# Nanobody design against an Actinomycetes transcriptional regulator

The target is a transcriptional regulator from Actinomycetes.

Target sequence: MDATRISELLFGRACRLPIALWILGSQKDRFYQSEPPESLAARTAIRQELERLAEVGLVYKETPDHENRVYYVRTTSPLWEVIRVAAEVIEQLDR

Starting nanobody, numbered sequentially along the chain: DVQLQASGGGSVQAGGSLRLSCVASQNIFDIYMMGWYRQVPGSQRERVALILFDRIKYAGSVEGRFTISRDNAKNSIYLQMNNLKPEDSAVYYCRAFAVGAYWGQGTQVTVSS

Predicted complex (target, then binder):
């Protein structure tokens, strides 16, 4: 069972876990809204999911005055530990 | 889609060292977890070492002797294997996790008494 299916069944959104894993694994503190790859989900779904991740405090949205581009910044929320444990479980289940 | 190329296997005497390499074909930033696994014929594949974001885990049988590392500029992970024992003889596989999970081809490690 892969991350997409686990995300859908456990969290109700197929792309939530894949997007969160990408953010954490990218090793970037800050990324453009357009940066998550289309392999994760459709662009509209990615944008909506980033807003939900911001609502729960995993990221926050920035719109610098000198640019028309949207950024997200990864927080130090303890909820990131849920994502780390999920990755460990994916590895165990996919052996 | 991630393609993995493993290399660096060979034959050594007990107490010797080898360094395994695994090169990923895609941008390594899309890969959130990578590791080394080994398999002896007739047995299940076992995890040897895993990089999980900023964390590293080792099998107890190799801890202190093996070191996993990552070079993002070269899209590569490595397994430095020191003080090799005959029991370390196996086919070694690298694995990467992105949207899906991917295996590299195995590389044989043979340790003689």
């Amino acid at each position: 069972m892969d991350a997409t299916r686990i995300s859908e069944l456990l969290f109700g959104r197929a792309c939530r876990l894949p997007i969160a894993l990408w953010i954490l694994g990218s090793q970037k503190d800050r990324f453009y809204q357009s940066e998550p790859p289309e392999s994760l989900a459709a662009r509209t779904a990615i944008r909506q999911e980033l807003e939900r991740l911001a609502e729960v405090g995993l990221v926050y949205k920035e719109t610098p005055d000198h640019e028309n581009r949207v950024y997200y910044v990864r927080t130090t929320s303890p909820l990131w530990e849920v994502i780390r444990v999920a990755a460990e479980v994916i590895e165990q289940l996919d052996r | 889609d991630v393609q993995l190329q493993a290399s660096g296997g060979g034959s050594v005497q007990a107490g010797g060292s080898l360094r395994l390499s695994c090169v990923a074909s895609q941008n390594i930033f899309d890969i959130y977890m990578m590791g080394w696994y080994r398999q002896v014929p007739g047995s299940q594949r076992e995890r040897v070492a895993l990089i999980l974001f900023d964390r590293i885990k080792y099998a107890g049988s190799v801890e202190g002797r093996f070191t996993i590392s990552r070079d993002n500029a070269k899209n590569s992970i490595y397994l430095q294997m020191n003080n090799l024992k005959p029991e370390d003889s196996a086919v070694y596989y690298c694995r990467a996790f992105a949207v899906g999970a991917y295996w590299g081809q195995g590389t044989q490690v043979t340790v003689s008494s």

All structures here are modeled, and every statement about binding is a prediction drawn from them rather than a measurement.

## Round 1: Y32I

The binder's Y32, in CDR1, rests against target L21 and A87. With isoleucine there, predicted affinity falls sharply, and the starting design remains the running best. The variant cannot be placed reliably on the target, but a shorter, branched side chain probably covers this nonpolar patch less well than a ring.

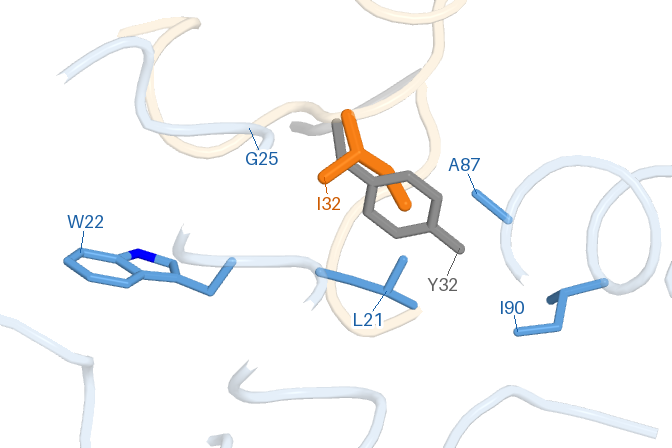
Y32I near target L21, W22, G25, A87 and I90, with the old side chain gray, the new one orange and target residues blue. Throughout, dashed lines are the polar contacts of just the one model drawn; the description keeps to bonds found in a majority of the models.

## Round 2: I31M/F97Y

I31 in CDR1 grazes target G25, while F97 in CDR3 lies against target I90 and E91. Predicted affinity is about the same, and neither mutation is kept. M31 stays peripheral. Y97 retains the ring's contacts and adds packing and a hydrogen bond with target D94, but binder R95 stops packing there, so gain and loss may cancel.

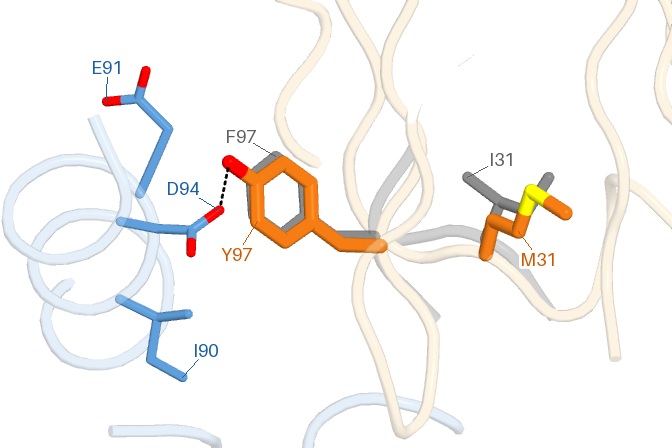
I31M/F97Y with target I90, E91 and D94.

## Round 3: F29L/R95H

F29 in CDR1 brushes target W22. Binder R95, in CDR3, holds target D94 through a salt bridge, packing and a hydrogen bond to its backbone. The pair is predicted to impair binding severely and is dropped. No dependable pose emerges. Shorter, mostly neutral histidine is the likelier cause, though the mutations are not separated.

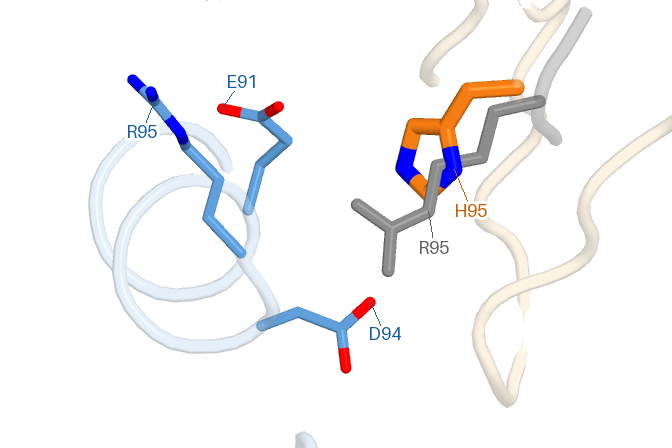
R95H with target E91, D94 and R95.

## Round 4: F97Y/V99F

F97 contacts target I90 and E91, and V99, also in CDR3, skims target S39 and L40. Together these mutations are expected to reduce affinity, so the running best stands. Y97 trades target E91 for D94, F99 settles against target P18 and L40, and binder M33 loses target A87. The added bulk may shift the loop unfavorably.

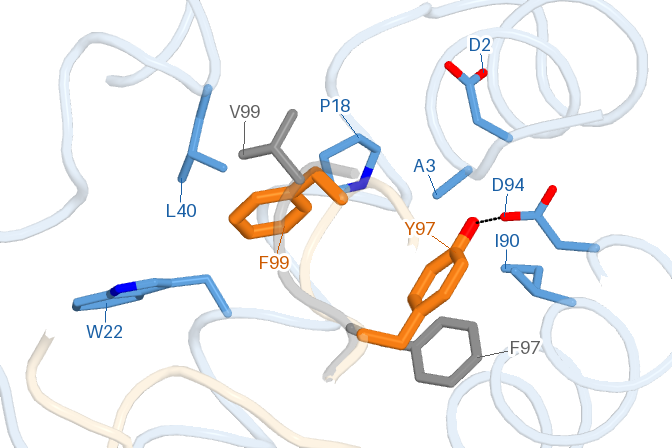
F97Y/V99F with target residues including P18, L40, I90 and D94.

## Round 5: F29V/D30W

In CDR1, F29 and D30 both lightly touch target W22, and D30 also grazes target P37. Predicted affinity holds roughly level, and the pair is not adopted. V29 has no lasting contact, while W30 lies against target W22 and L40. This extra nonpolar contact brings no evident net benefit.

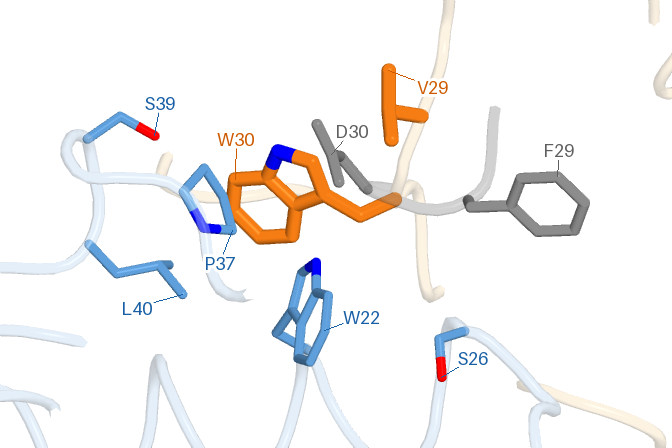
F29V/D30W with target W22, S26, P37, S39 and L40.

## Round 6: F29S/K57R

F29 sits at the edge of target W22, and K57 in CDR2 forms a salt bridge with target E88. The variant is a comparable predicted binder and is set aside. S29 only skims target G25 and S26, and R57 preserves the bridge, suggesting that either positive side chain serves.

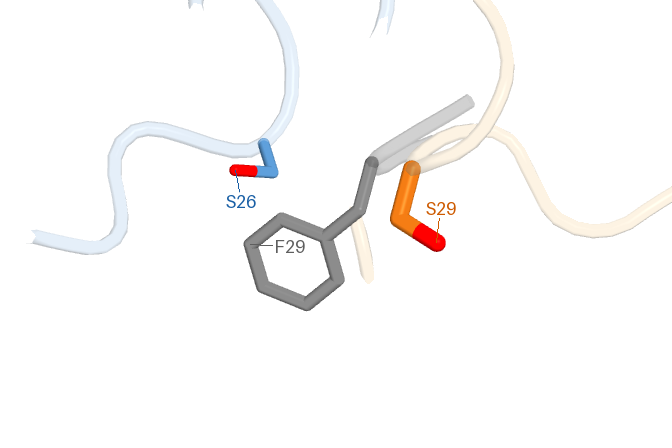
F29S beside target S26.

## Round 7: R95Y

Binder R95, the salt-bridge partner of target D94, now changes alone. Predicted affinity falls steeply, so arginine stays. The model finds no convincing arrangement for the complex. Tyrosine offers bulk and a hydrogen-bonding group, but presumably cannot replace a positive charge facing this acidic stretch of helix.

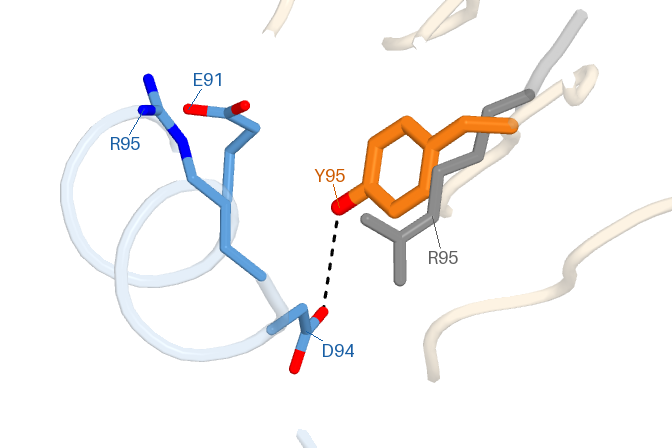
R95Y with target E91, D94 and R95.

## Round 8: F29E/F53L

F29 has only its glancing contact with target W22, whereas F53 in CDR2 covers target L24, G25, R84 and A87. Predicted binding is essentially unchanged, as is the running best. E29 forms a salt bridge with target K28. L53 swaps target G25 for L21 and hydrogen-bonds through its backbone to target Q27, while binder L52, R55 and F97 gain packing. Leucine appears adequate here, though the contacts do not explain why these additions yield nothing.

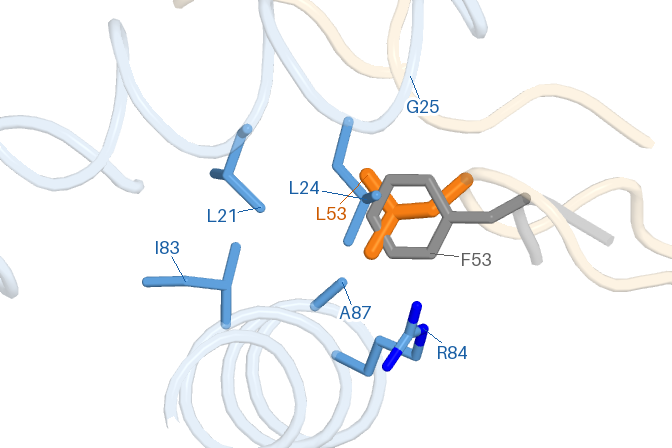
F53L among target L21, L24, G25, I83, R84 and A87.

## Round 9: F97H

The F97 ring leans on target I90 and E91. Histidine is expected to hurt binding and is rejected. H97 makes only faint contact with target I90, E91 and D94, probably because a smaller, more polar ring packs poorly on this helix face.

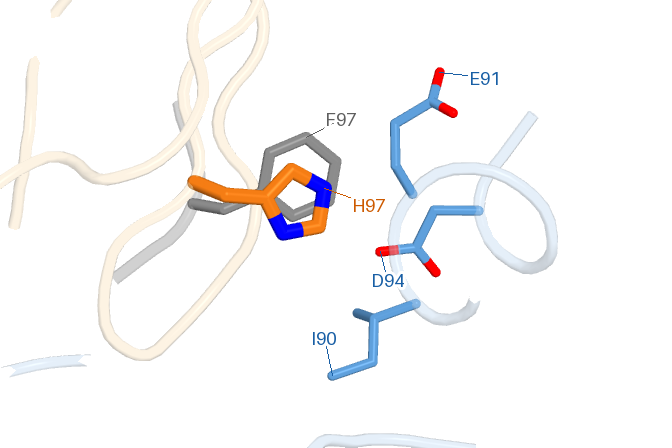
F97H with target I90, E91 and D94.

## Round 10: F53L/F97L

Two phenylalanines become leucines: F53, on target L24, G25, R84 and A87, and F97, on target I90 and E91. Predicted affinity rises, and this becomes the running best.

L53 keeps target L24, R84 and A87, and L97 keeps target E91. Binder R95 gains a salt bridge with E91, binder Y37 meets target R95, and binder L52 reaches target A87, although binder M33 loses its packing. Leucine at 97 may leave room for the new bridge, but neither mutation is tested alone.

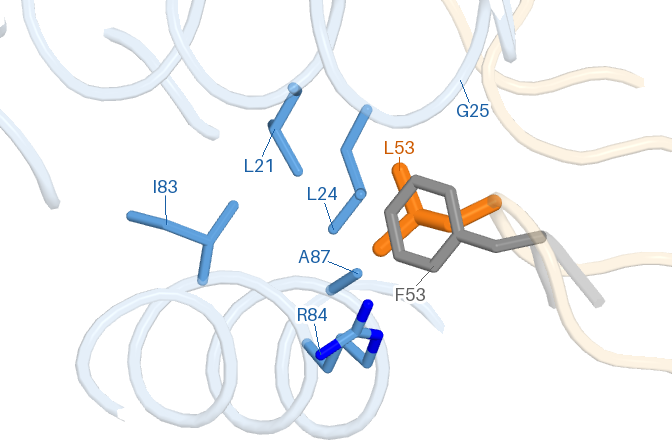
F53L with target L21, L24, G25, I83, R84 and A87.

## Round 11: R95L

Binder R95 now forms salt bridges with target E91 and D94, hydrogen-bonds to both backbones and packs against target D94 and R95. The leucine variant is a far poorer predicted binder and is discarded. It has no reliable pose. Leucine can make none of those polar interactions, which again points to a need for arginine's charge and reach.

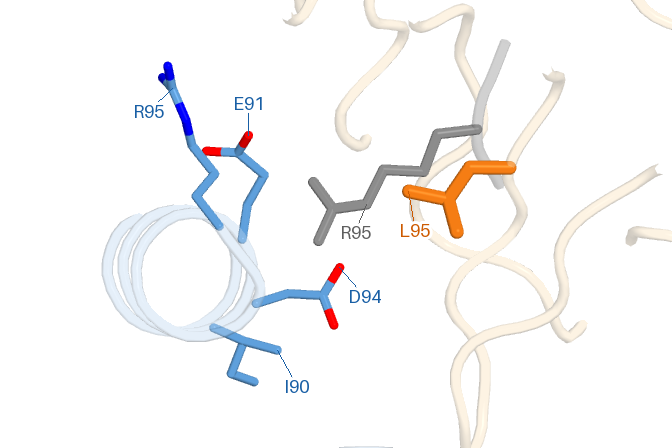
R95L with target I90, E91, D94 and R95.

## Round 12: A98D/V99A

In CDR3, A98 has no stable target contact, and V99 now rests on target S39 and L40. The pair is predicted to improve binding and is carried forward.

A99 forms backbone-to-backbone hydrogen bonds with target A3 and T4 and packs against target P18, while D98 merely grazes A3. Elsewhere, binder F29 gains target S26 and K28, and binder R55 loses its bridge to target E81. A smaller residue at 99 may let the main chains approach, though D98 could also contribute.

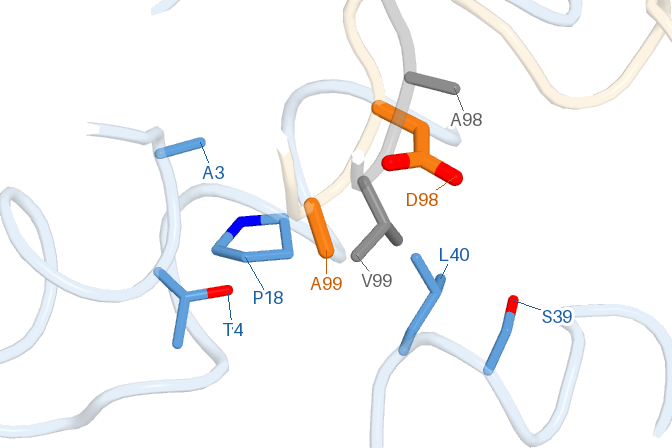
A98D/V99A with target A3, T4, P18, S39 and L40.

## Round 13: A101G

A101 in CDR3 only brushes target D2 and D94. Glycine is expected to reduce affinity greatly, so alanine remains. No trustworthy pose results, and such slight contacts do not explain the loss. Glycine's flexibility may unsettle the loop.

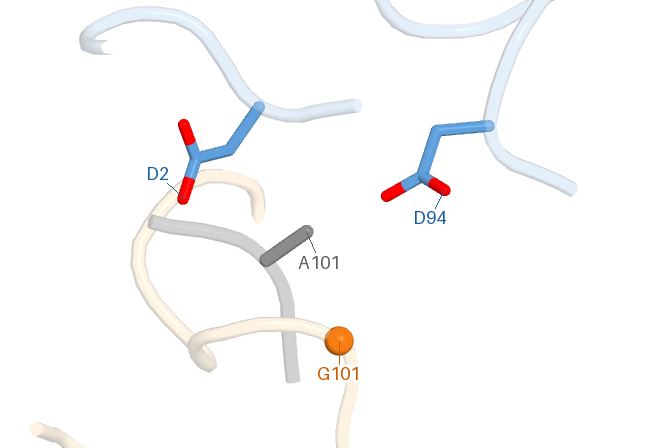
A101G, laid onto the earlier design's pose, with target D2 and D94.

## Round 14: L52V/L97F

L52 in CDR2 lies on target A87 and E88, and L97 here touches target I90 and E91. Predicted affinity falls a long way, and both leucines stay. V52 scarcely reaches its partners, while F97 contacts target I90 and D94. Binder R95 loses its salt bridge and hydrogen bond to target E91, and binder Y37 leaves target R95. Both the shortening at 52 and the returning ring plausibly contribute.

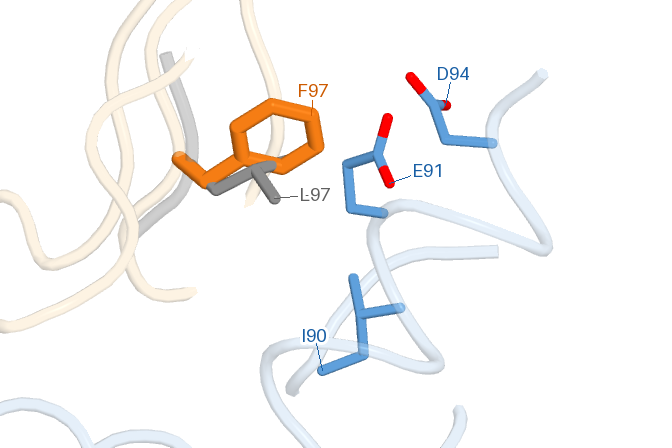
L97F with target I90, E91 and D94.

## Round 15: F29E

In the running best, F29 lies against target S26 and K28. Glutamate is expected to enhance affinity and is kept. E29 only grazes S26, without the K28 bridge of round 8. Binder R95 gains packing against target D94, and binder W103 loses contact with target R95. These contacts do not clearly explain the gain.

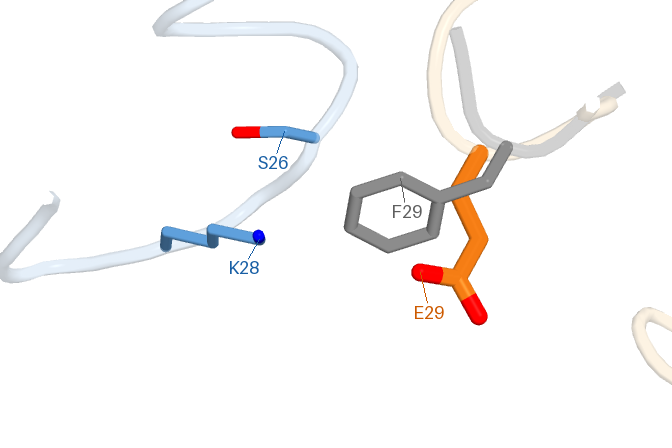
F29E with target S26 and K28.

## Round 16: M34L/L97Y

M34 in CDR1 has no regular target contact, and L97 sits against target E91. The pair is predicted to impair binding heavily and is dropped. L34 also stays off the target. Y97 contacts target D2, I90 and D94, hydrogen-bonding to D94 and the backbone of target A3. However, binder R95 loses both links to E91, and binder A99 loses its backbone bond to A3. Tyrosine seems to displace better interactions, and L34 may add an indirect effect.

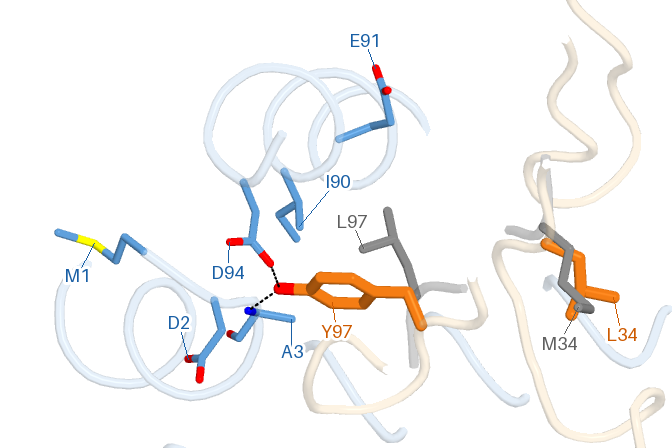
M34L/L97Y with target M1, D2, A3, I90, E91 and D94.

## Round 17: I31M/L97Y

I31 now makes no steady contact, while L97 packs against target E91. This variant is a poorer predicted binder, leaving the running best in place. M31 remains uninvolved. Y97 lies on target I90 and D94 and hydrogen-bonds to D94, as binder R95 again lets go of E91. The same residues make little difference in round 2, perhaps because that design has no such bridge to lose.

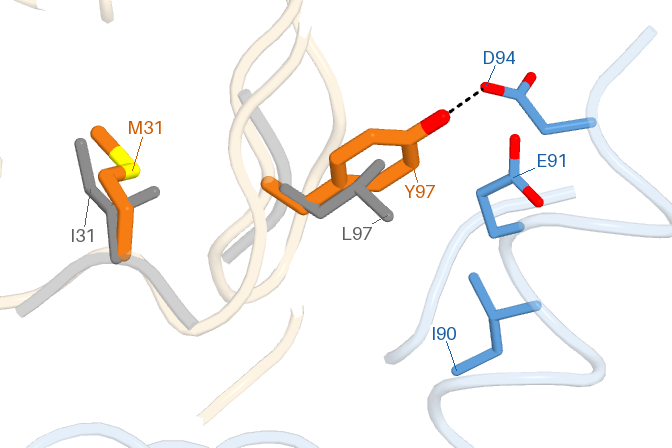
I31M/L97Y with target I90, E91 and D94.

## Round 18: I28T/L97Y

I28 in CDR1 has no persistent target partner, and L97 has target E91. Predicted affinity falls, and neither mutation is kept. T28 gains no contact, and Y97 again meets target I90 and hydrogen-bonds to target D94. Binder R95 loses its E91 links and its packing on D94. The recurring pattern implicates tyrosine more than its partner mutations.

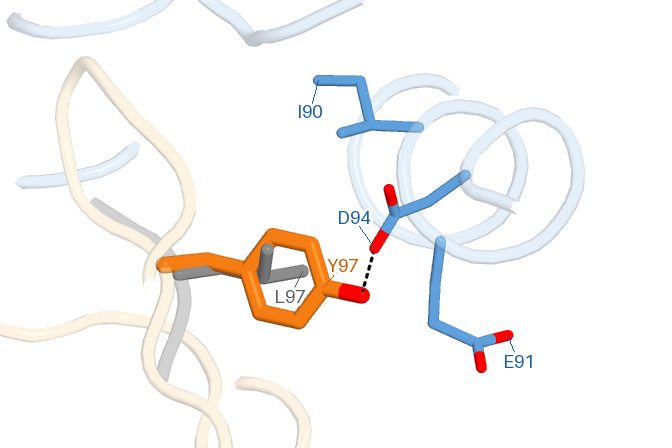
L97Y with target I90, E91 and D94.

## Overall best design

The design from round 15 carries F29E/F53L/L97 in its loops, the last from F97L, together with A98D/V99A. It is a far better predicted binder than the start, with a confidently modeled interface.

Final sequence: DVQLQASGGGSVQAGGSLRLSCVASQNIEDIYMMGWYRQVPGSQRERVALILLDRIKYAGSVEGRFTISRDNAKNSIYLQMNNLKPEDSAVYYCRALDAGAYWGQGTQVTVSS

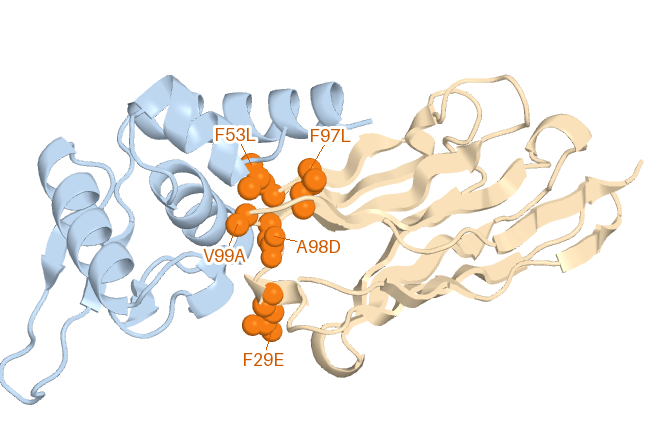
The final complex, with the target pale blue, the binder pale orange and side chains that differ from the start as orange spheres.

## What this target wants from a binder

The predictions favor charge pairing along the target helix from R84 to D94. Binder R95 is central, bridging target E91 and D94, and framework Y37 and R47 also engage E91. In CDR2, D54 pairs with target R84, while R55 and K57 pair with target E88.

Around these charges, the models favor nonpolar packing: binder Y32 on target L21 and A87, and leucines at binder positions 52, 53 and 97. In CDR3 they prefer a small A99, alongside D98, with its backbone bonded to target A3 and T4. Binder position 29 tolerates variety, with glutamate preferred over phenylalanine in the later design.

The predictions argue against replacing binder R95, or placing isoleucine at 32 or glycine at 101. They also disfavor aromatic rings at binder position 97, where an added hydrogen bond does not appear to repay the loss of the salt bridge between binder R95 and target E91.